# A nanobody against 7,8-dihydroneopterin aldolase

The target, 7,8-dihydroneopterin aldolase from a Chloroflexota bacterium: MTHAALSVQSIAMTDKIILRGAQFHGKHGVSPEERVVGGRIIVDVTIEYDLARAGASDDLADTISYSDVFKTVRHLVEDTESLLLETLAYKISDALFEKFPIAAATVYVRKQPPPIRGVVESAGVEIHRVRETP

The starting nanobody: QVQLVESGGGLVQAGGSLRLSCAASGFTVLTHNMYWYRQAPGKEREWVAAIKRGTDKTRYADSVKGRFTISRDNAKNTVYLQMNSLKPEDTAVYYCNVLIKDEDGTQYDYWGQGTQVTVSA

Computed backbone of the complex, before any changes:
């Protein structure tokens, strides 16, 4: 994380790019049936990234496209399989750090409905990771 | 390998001038938006100036507008920051910066090592 919020308010604020409620069909779970049939997976991503350059240039080259974030998430959810949502969340965050020069990422992955006998709206995991700095 | 090397920093009296240089290699400064940032002790890094790829349009933070000028020399692949009417609050390490997207869409944020500017009262 650069900690450089470069607006007039850089002293108090960390800029964020947010993708909320991205819904996919994915094959993730400990049960074999879950991995064959799949289910609804919902992902929220918050990435911390300096937005001052794009604010100054009005040039897409100076920011991170919401579309590229979405495509990265979609690929991991739809085109890979895992036993645990923890594994999926870490794979998503790893891909985000590899592809984008972000300072930090929060990834919240959930099943809705979860494969739980009972009345539970969703169940999932949230991770927060920061880029290692020298 | 992309590399940015800043130079030209030093100690100067308030009201004085300095010219910073950023020698770039591994990419062409003409085809990329180029930036100067600064970081004062104990403060967050802040954007100072920008020069837009291809058009030489420039933008500045309000705190330096009218005093600082960003420019580039395409033949030397170098970006400059001319700093005039310097104030003690301009004291900082100054960084050159570029964001580069490769063919795969992977984005890289490159920074130089910085050059110290100290403005005494």
């Amino acid at each position: 994380m650069t900690h450089a919020a470069l607006s007039v308010q850089s002293i108090a604020m960390t800029d964020k790019i947010i993708l909320r409620g991205a819904q996919f069909h994915g094959k993730h779970g400990v049960s074999p049936e879950e991995r064959v049939v799949g289910g609804r997976i919902i992902v929220d991503v918050t990435i911390e990234y300096d937005l001052a350059r794009a604010g100054a240039s009005d040039d897409l080259a100076d920011t991170i496209s919401y579309s590229d974030v979405f495509k990265t998430v979609r690929h991991l959810v739809e085109d890979t399989e895992s036993l645990l949502l923890e594994t999926l969340a870490y794979k998503i965050s790893d891909a985000l750090f590899e592809k984008f020069p972000i300072a930090a990422a929060t990834v919240y992955v959930r099943k809705q409905p979860p494969p739980i006998r009972g009345v539970v709206e969703s169940a999932g995991v949230e991770i927060h990771r920061v880029r290692e700095t020298p | 390998q992309v590399q940015l090397v800043e130079s030209g920093g030093g100690l100067v009296q308030a009201g004085g001038s300095l010219r910073l240089s950023c020698a770039a290699s591994g990419f062409t400064v003409l085809t990329h938006n180029m930036y100067w940032y600064r970081q004062a002790p104990g403060k967050e890094r802040e954007w100072v100036a920008a020069i837009k790829r291809g058009t030489d349009k420039t933008r500045y933070a309000d705190s330096v507008k009218g005093r600082f000028t960003i420019s580039r020399d395409n033949a030397k692949n170098t970006v400059y920051l001319q700093m005039n009417s310097l104030k003690p609050e301009d004291t900082a390490v100054y960084y050159c910066n570029v964001l580069i997207k490769d063919e795969d869409g992977t984005q890289y944020d490159y920074w130089g090592q910085g050059t110290q500017v100290t403005v005494s009262a």

The site centres on target residues Y49 to I64, a stretch of helix and loop carrying R53, D59 and D62, together with nearby K99, F100 and P101. All structures and outcomes here are computed predictions about the interface, not measurements. Numbering is sequential along each chain, rather than by an antibody scheme. Each trial edits the binder and is compared with the parent sequence, the best design so far.

## The CDR3 tip and the CDR1 face

The first trial changes G to Y at position 105 and Y to I at position 108, both in CDR3, and predicted affinity holds. Where glycine only grazes target K99, Y105 lies against target D68, K99 and F100 and hydrogen-bonds to target T72. Position 108 has no lasting contact either way. The pose shifts and salt bridges appear elsewhere, yet the added contacts bring no net benefit, and the parent sequence stays.

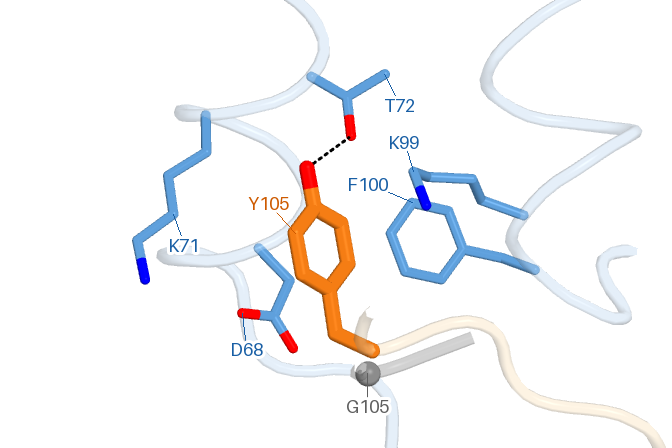
G to Y at position 105, with the old side chain gray, the new one orange, and target residues including D68, T72, K99 and F100 blue. Dashes in these pictures mark polar contacts in a single prediction; the discussion ignores those that don't recur across predictions.

With D to S at position 104, the modelled association seems to hold. The binder's backbone hydrogen bond to target K99 fades to a faint touch, so this link appears to matter little. The edit is not kept.

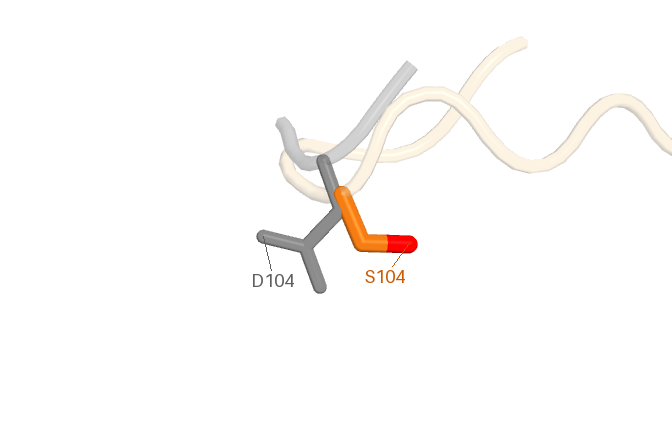
D to S at position 104, with no target residue near enough to draw.

For Y to R at position 35 with G to F at position 105, the predicted call is worse. In CDR1, Y35 rests against target R53 and D62 and hydrogen-bonds to D62, whereas the variant has no reliable pose. An arginine might repel target R53, but the edits cannot be separated.

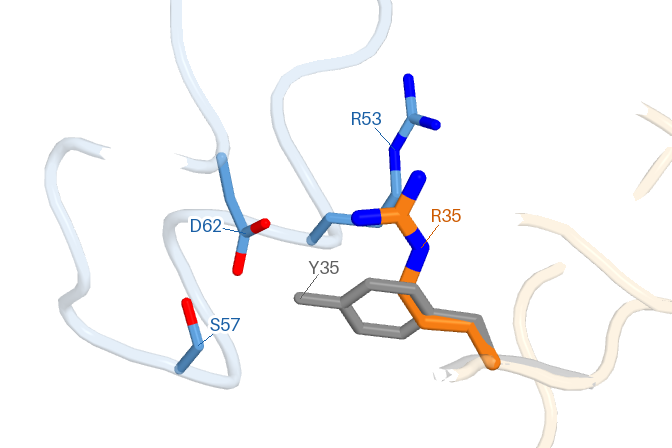
Y to R at position 35, overlaid on the earlier pose beside target R53, S57 and D62.

With D to N at position 104 in place, predicted binding is about the same as for the parent sequence, which stays. N104 keeps the backbone hydrogen bond to target K99, and minor contacts appear elsewhere. As with serine, the negative charge seems dispensable.

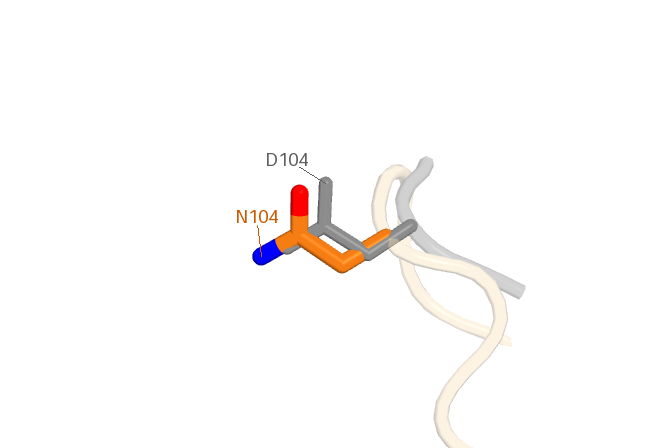
D to N at position 104, with the old binder overlaid on the new pose and no target residue near enough to draw.

After Y to R at position 35 and Q to E at position 107, predicted affinity falls sharply. In CDR3, Q107 hydrogen-bonds to the backbones of target T63 and K99 and nestles against target I64, F100 and P101. The variant finds no dependable pose. Burying a charge in that largely nonpolar patch could be costly, as could losing Y35.

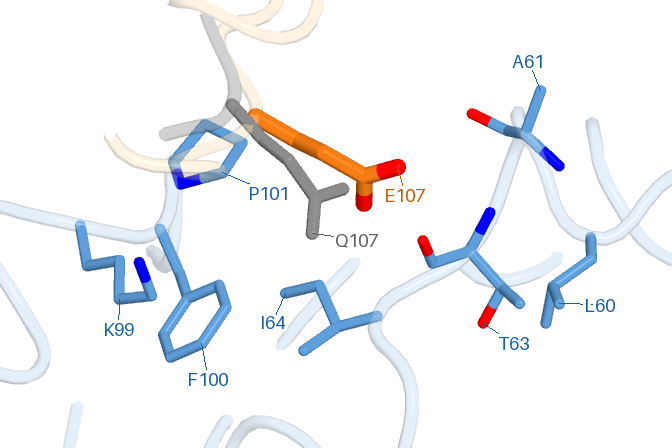
Q to E at position 107, overlaid on the earlier pose near target T63, I64, K99, F100 and P101.

## Around target R53 and P101

With N to T at position 97 and D to S at position 104, the modelled association seems to improve. T97, at the base of CDR3, hydrogen-bonds to target R53 as asparagine does, and S104 retains the backbone bond to target K99. Binder Y35 gains a hydrogen bond to the backbone of target R53. Since S104 alone makes no difference, T97 is the likelier cause, perhaps because it offers the same bond from a less flexible side chain. Both edits enter the parent sequence.

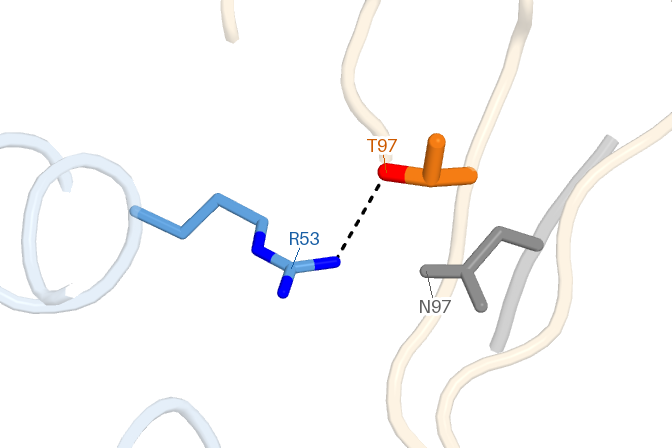
N to T at position 97, beside target R53.

For L to I at position 99, the predicted call is better. Leucine in this CDR3 position touches target Y49, R53 and D62, while isoleucine keeps R53 and D62. Framework residue E44 newly meets target A12. The contacts do not clearly explain the gain, though branching nearer the backbone may steady the strand. I99 is carried forward.

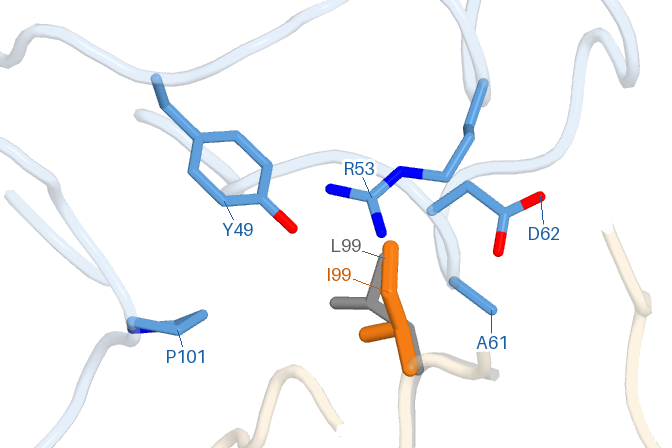
L to I at position 99, among target Y49, R53, D62 and P101.

With Y to F at position 108 in place, predicted binding matches that of the parent sequence. Either ring only brushes target P101, so the hydroxyl seems to have no job at the interface. Y108 stays.

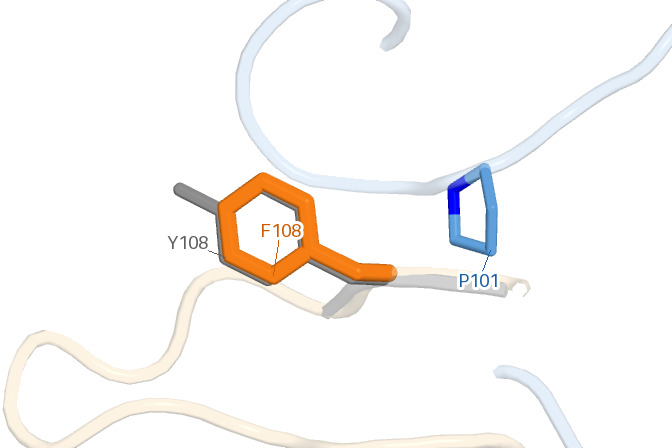
Y to F at position 108, near target P101.

As a result of R to F at position 59 and D to S at position 109, predicted affinity drops steeply. In CDR2, F59 lies against target A56 and S57 but lacks arginine's hydrogen bond to the A56 backbone. In CDR3, S109 still touches target P101 but gives up the salt bridge to target R53. Binder Y35 also loses hydrogen bonds, and new contacts from binder W47 and K52 do not compensate. This trial alone cannot divide the blame.

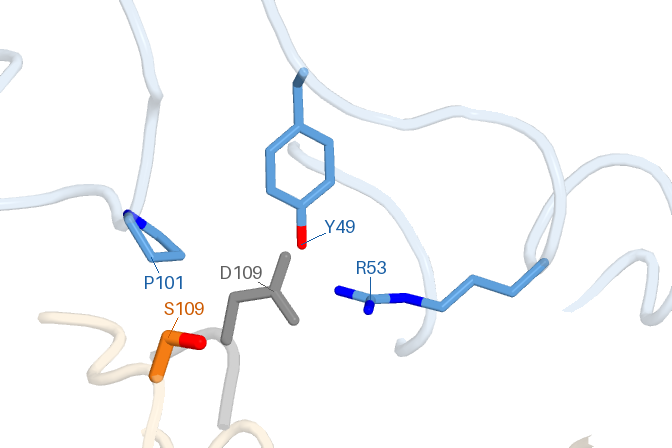
D to S at position 109, near target Y49, R53 and P101.

With N to H at position 33 and Y to R at position 35, the modelled association seems to deteriorate badly. In the parent sequence, N33 hydrogen-bonds to target D59 and D62, and Y35 to target S57, D62 and the R53 backbone. No convincing pose survives, and either edit could be disrupting this polar network.

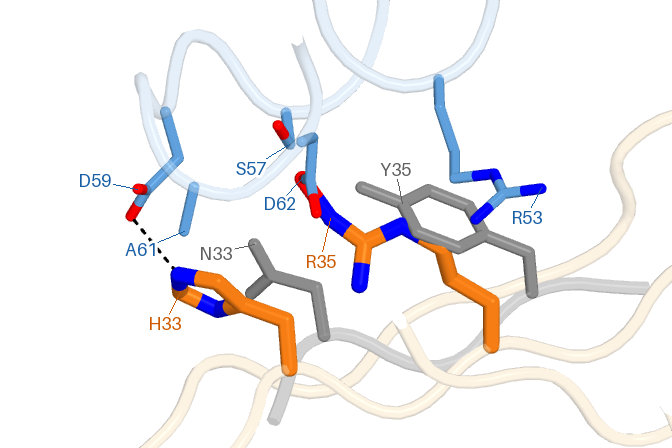
N to H at position 33 and Y to R at position 35, near target R53, S57, D59 and D62.

For D to N at position 109, the predicted call is far worse. Asparagine still touches target P101, but the salt bridge to target R53 becomes a hydrogen bond. Because the side chains are nearly the same shape, the lost charge is the likely cause.

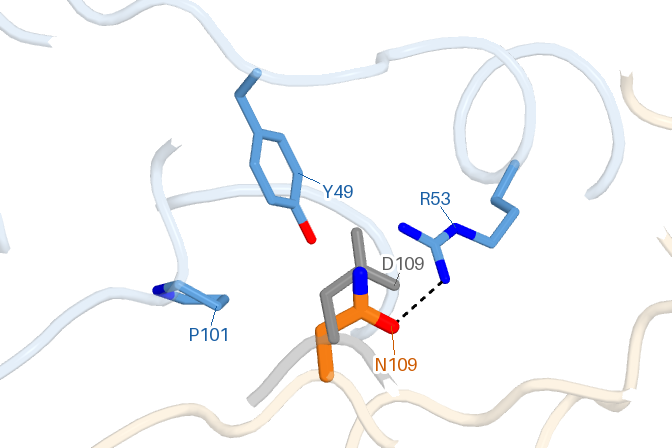
D to N at position 109, near target Y49, R53 and P101.

With D to S at position 109 alone, predicted binding is much weaker than for the parent sequence. Serine also offers target R53 a hydrogen bond in place of the salt bridge, and binder Y35 and Y37 lose their hydrogen bonds to that residue. D109 may therefore hold the target's arginine in position for its other partners. This edit could by itself account for the loss seen alongside F59.

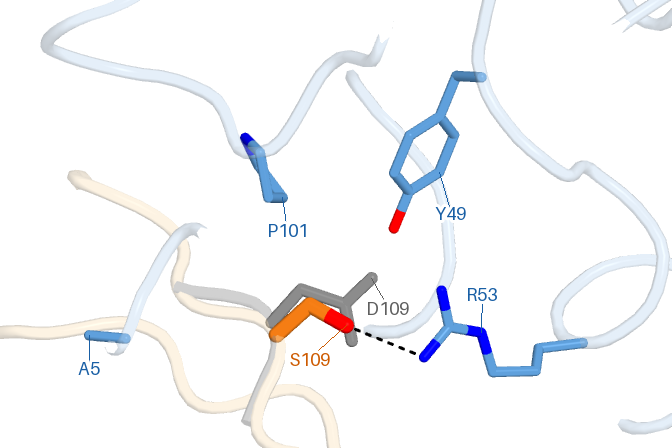
D to S at position 109, with target A5, Y49, R53 and P101.

## The patch at target I64 and its polar neighbours

As a result of K to D at position 57 and Q to L at position 107, predicted affinity increases. Position 57, in CDR2, has no stable contact before or after. L107 gives up the hydrogen bond to target T63 and the contact with target F100, but sits against target I64 and P101 and keeps the backbone pairing with target K99. Binder N33, Y35 and K52 close on target S57, while binder Y37 loses its bond to target R53 and binder K101 its salt bridge to target D68. Leucine plausibly suits this nonpolar patch, but neither edit is tested alone. Both join the parent sequence.

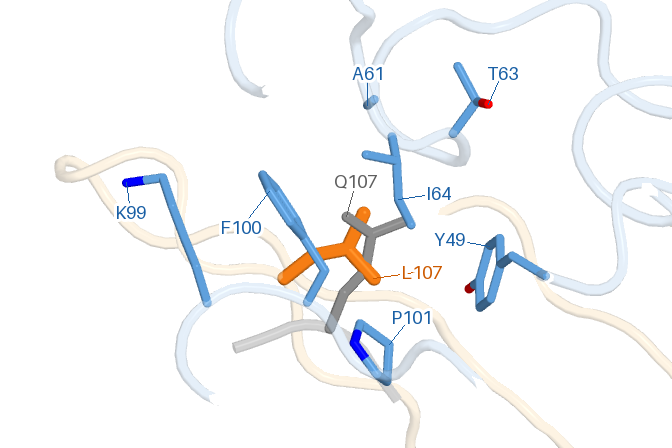
Q to L at position 107, among target T63, I64, K99, F100 and P101.

With Y to R at position 35 and L to F at position 107, the modelled association seems to deteriorate severely. Y35's polar network and L107's fit against target I64 and P101 give way to no trustworthy pose. Phenylalanine may be too bulky, but every variant with R35 fares poorly, so F107 cannot be judged separately.

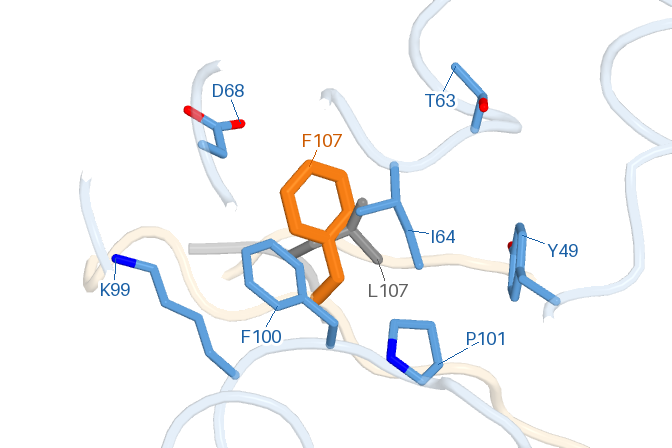
L to F at position 107, near target T63, I64, K99, F100 and P101.

For D to N at position 109, now on the updated parent sequence, the predicted call is worse. The salt bridge to target R53 again becomes a hydrogen bond while the contact with target P101 remains. The penalty is smaller here, but the charge still seems to matter.

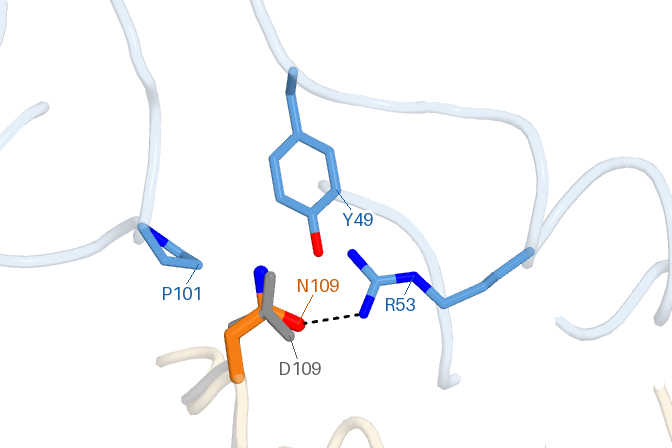
D to N at position 109, beside target Y49, R53 and P101.

With Y to D at position 35 and K to F at position 101 in place, predicted binding is far weaker than for the parent sequence. No reliable pose emerges. Aspartate lacks tyrosine's ring and might repel target D62, while phenylalanine's side chain cannot replace the hydrogen bonds that K101, in CDR3, makes to the backbones of target L60 and T63. Either could be responsible.

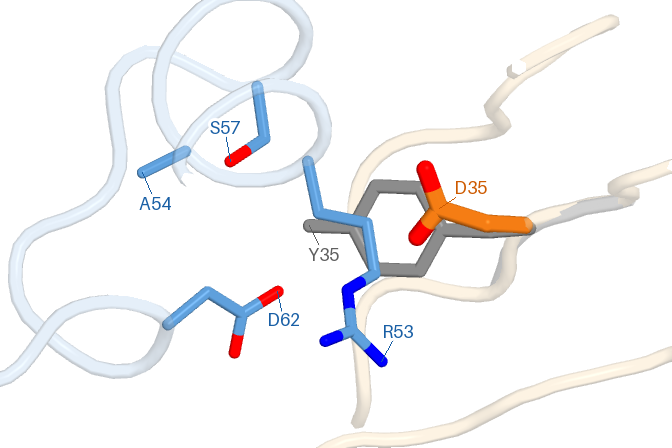
Y to D at position 35, overlaid on the earlier pose near target R53, A54, S57 and D62.

## The whole interface

The best design overall carries D57, T97, I99, S104 and L107. It is predicted to bind far better than the starting nanobody, with moderate confidence in the modelled interface.

Its sequence: QVQLVESGGGLVQAGGSLRLSCAASGFTVLTHNMYWYRQAPGKEREWVAAIKRGTDDTRYADSVKGRFTISRDNAKNTVYLQMNSLKPEDTAVYYCTVIIKDESGTLYDYWGQGTQVTVSA

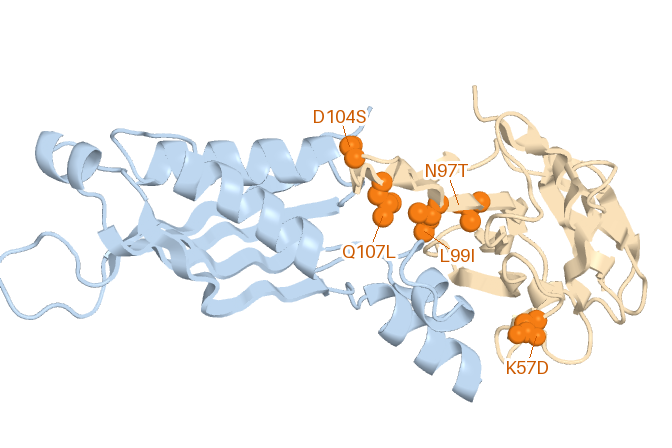
The final complex, with the target pale blue, the binder pale orange, and side chains that differ from the start as orange spheres.

The predictions favor a binder organized around target R53 and D62. The clearest need is a negative charge at binder position 109 to pair with target R53, supported by threonine at 97 and nonpolar isoleucine at 99. They also favor keeping tyrosine at 35, which combines packing with hydrogen bonds, beside N33, which engages target D59 and D62. In the final model, binder R53 pairs with target D59, binder K101 bonds to the target backbone, and L107 covers target I64 and P101, although leucine's benefit is seen only together with D57.

Binder positions 104, 105 and 108 appear more tolerant, with no clear gain from editing them. The predictions argue against neutral side chains at 109 and, with the caution that these always come paired with another edit, against charged ones at 35.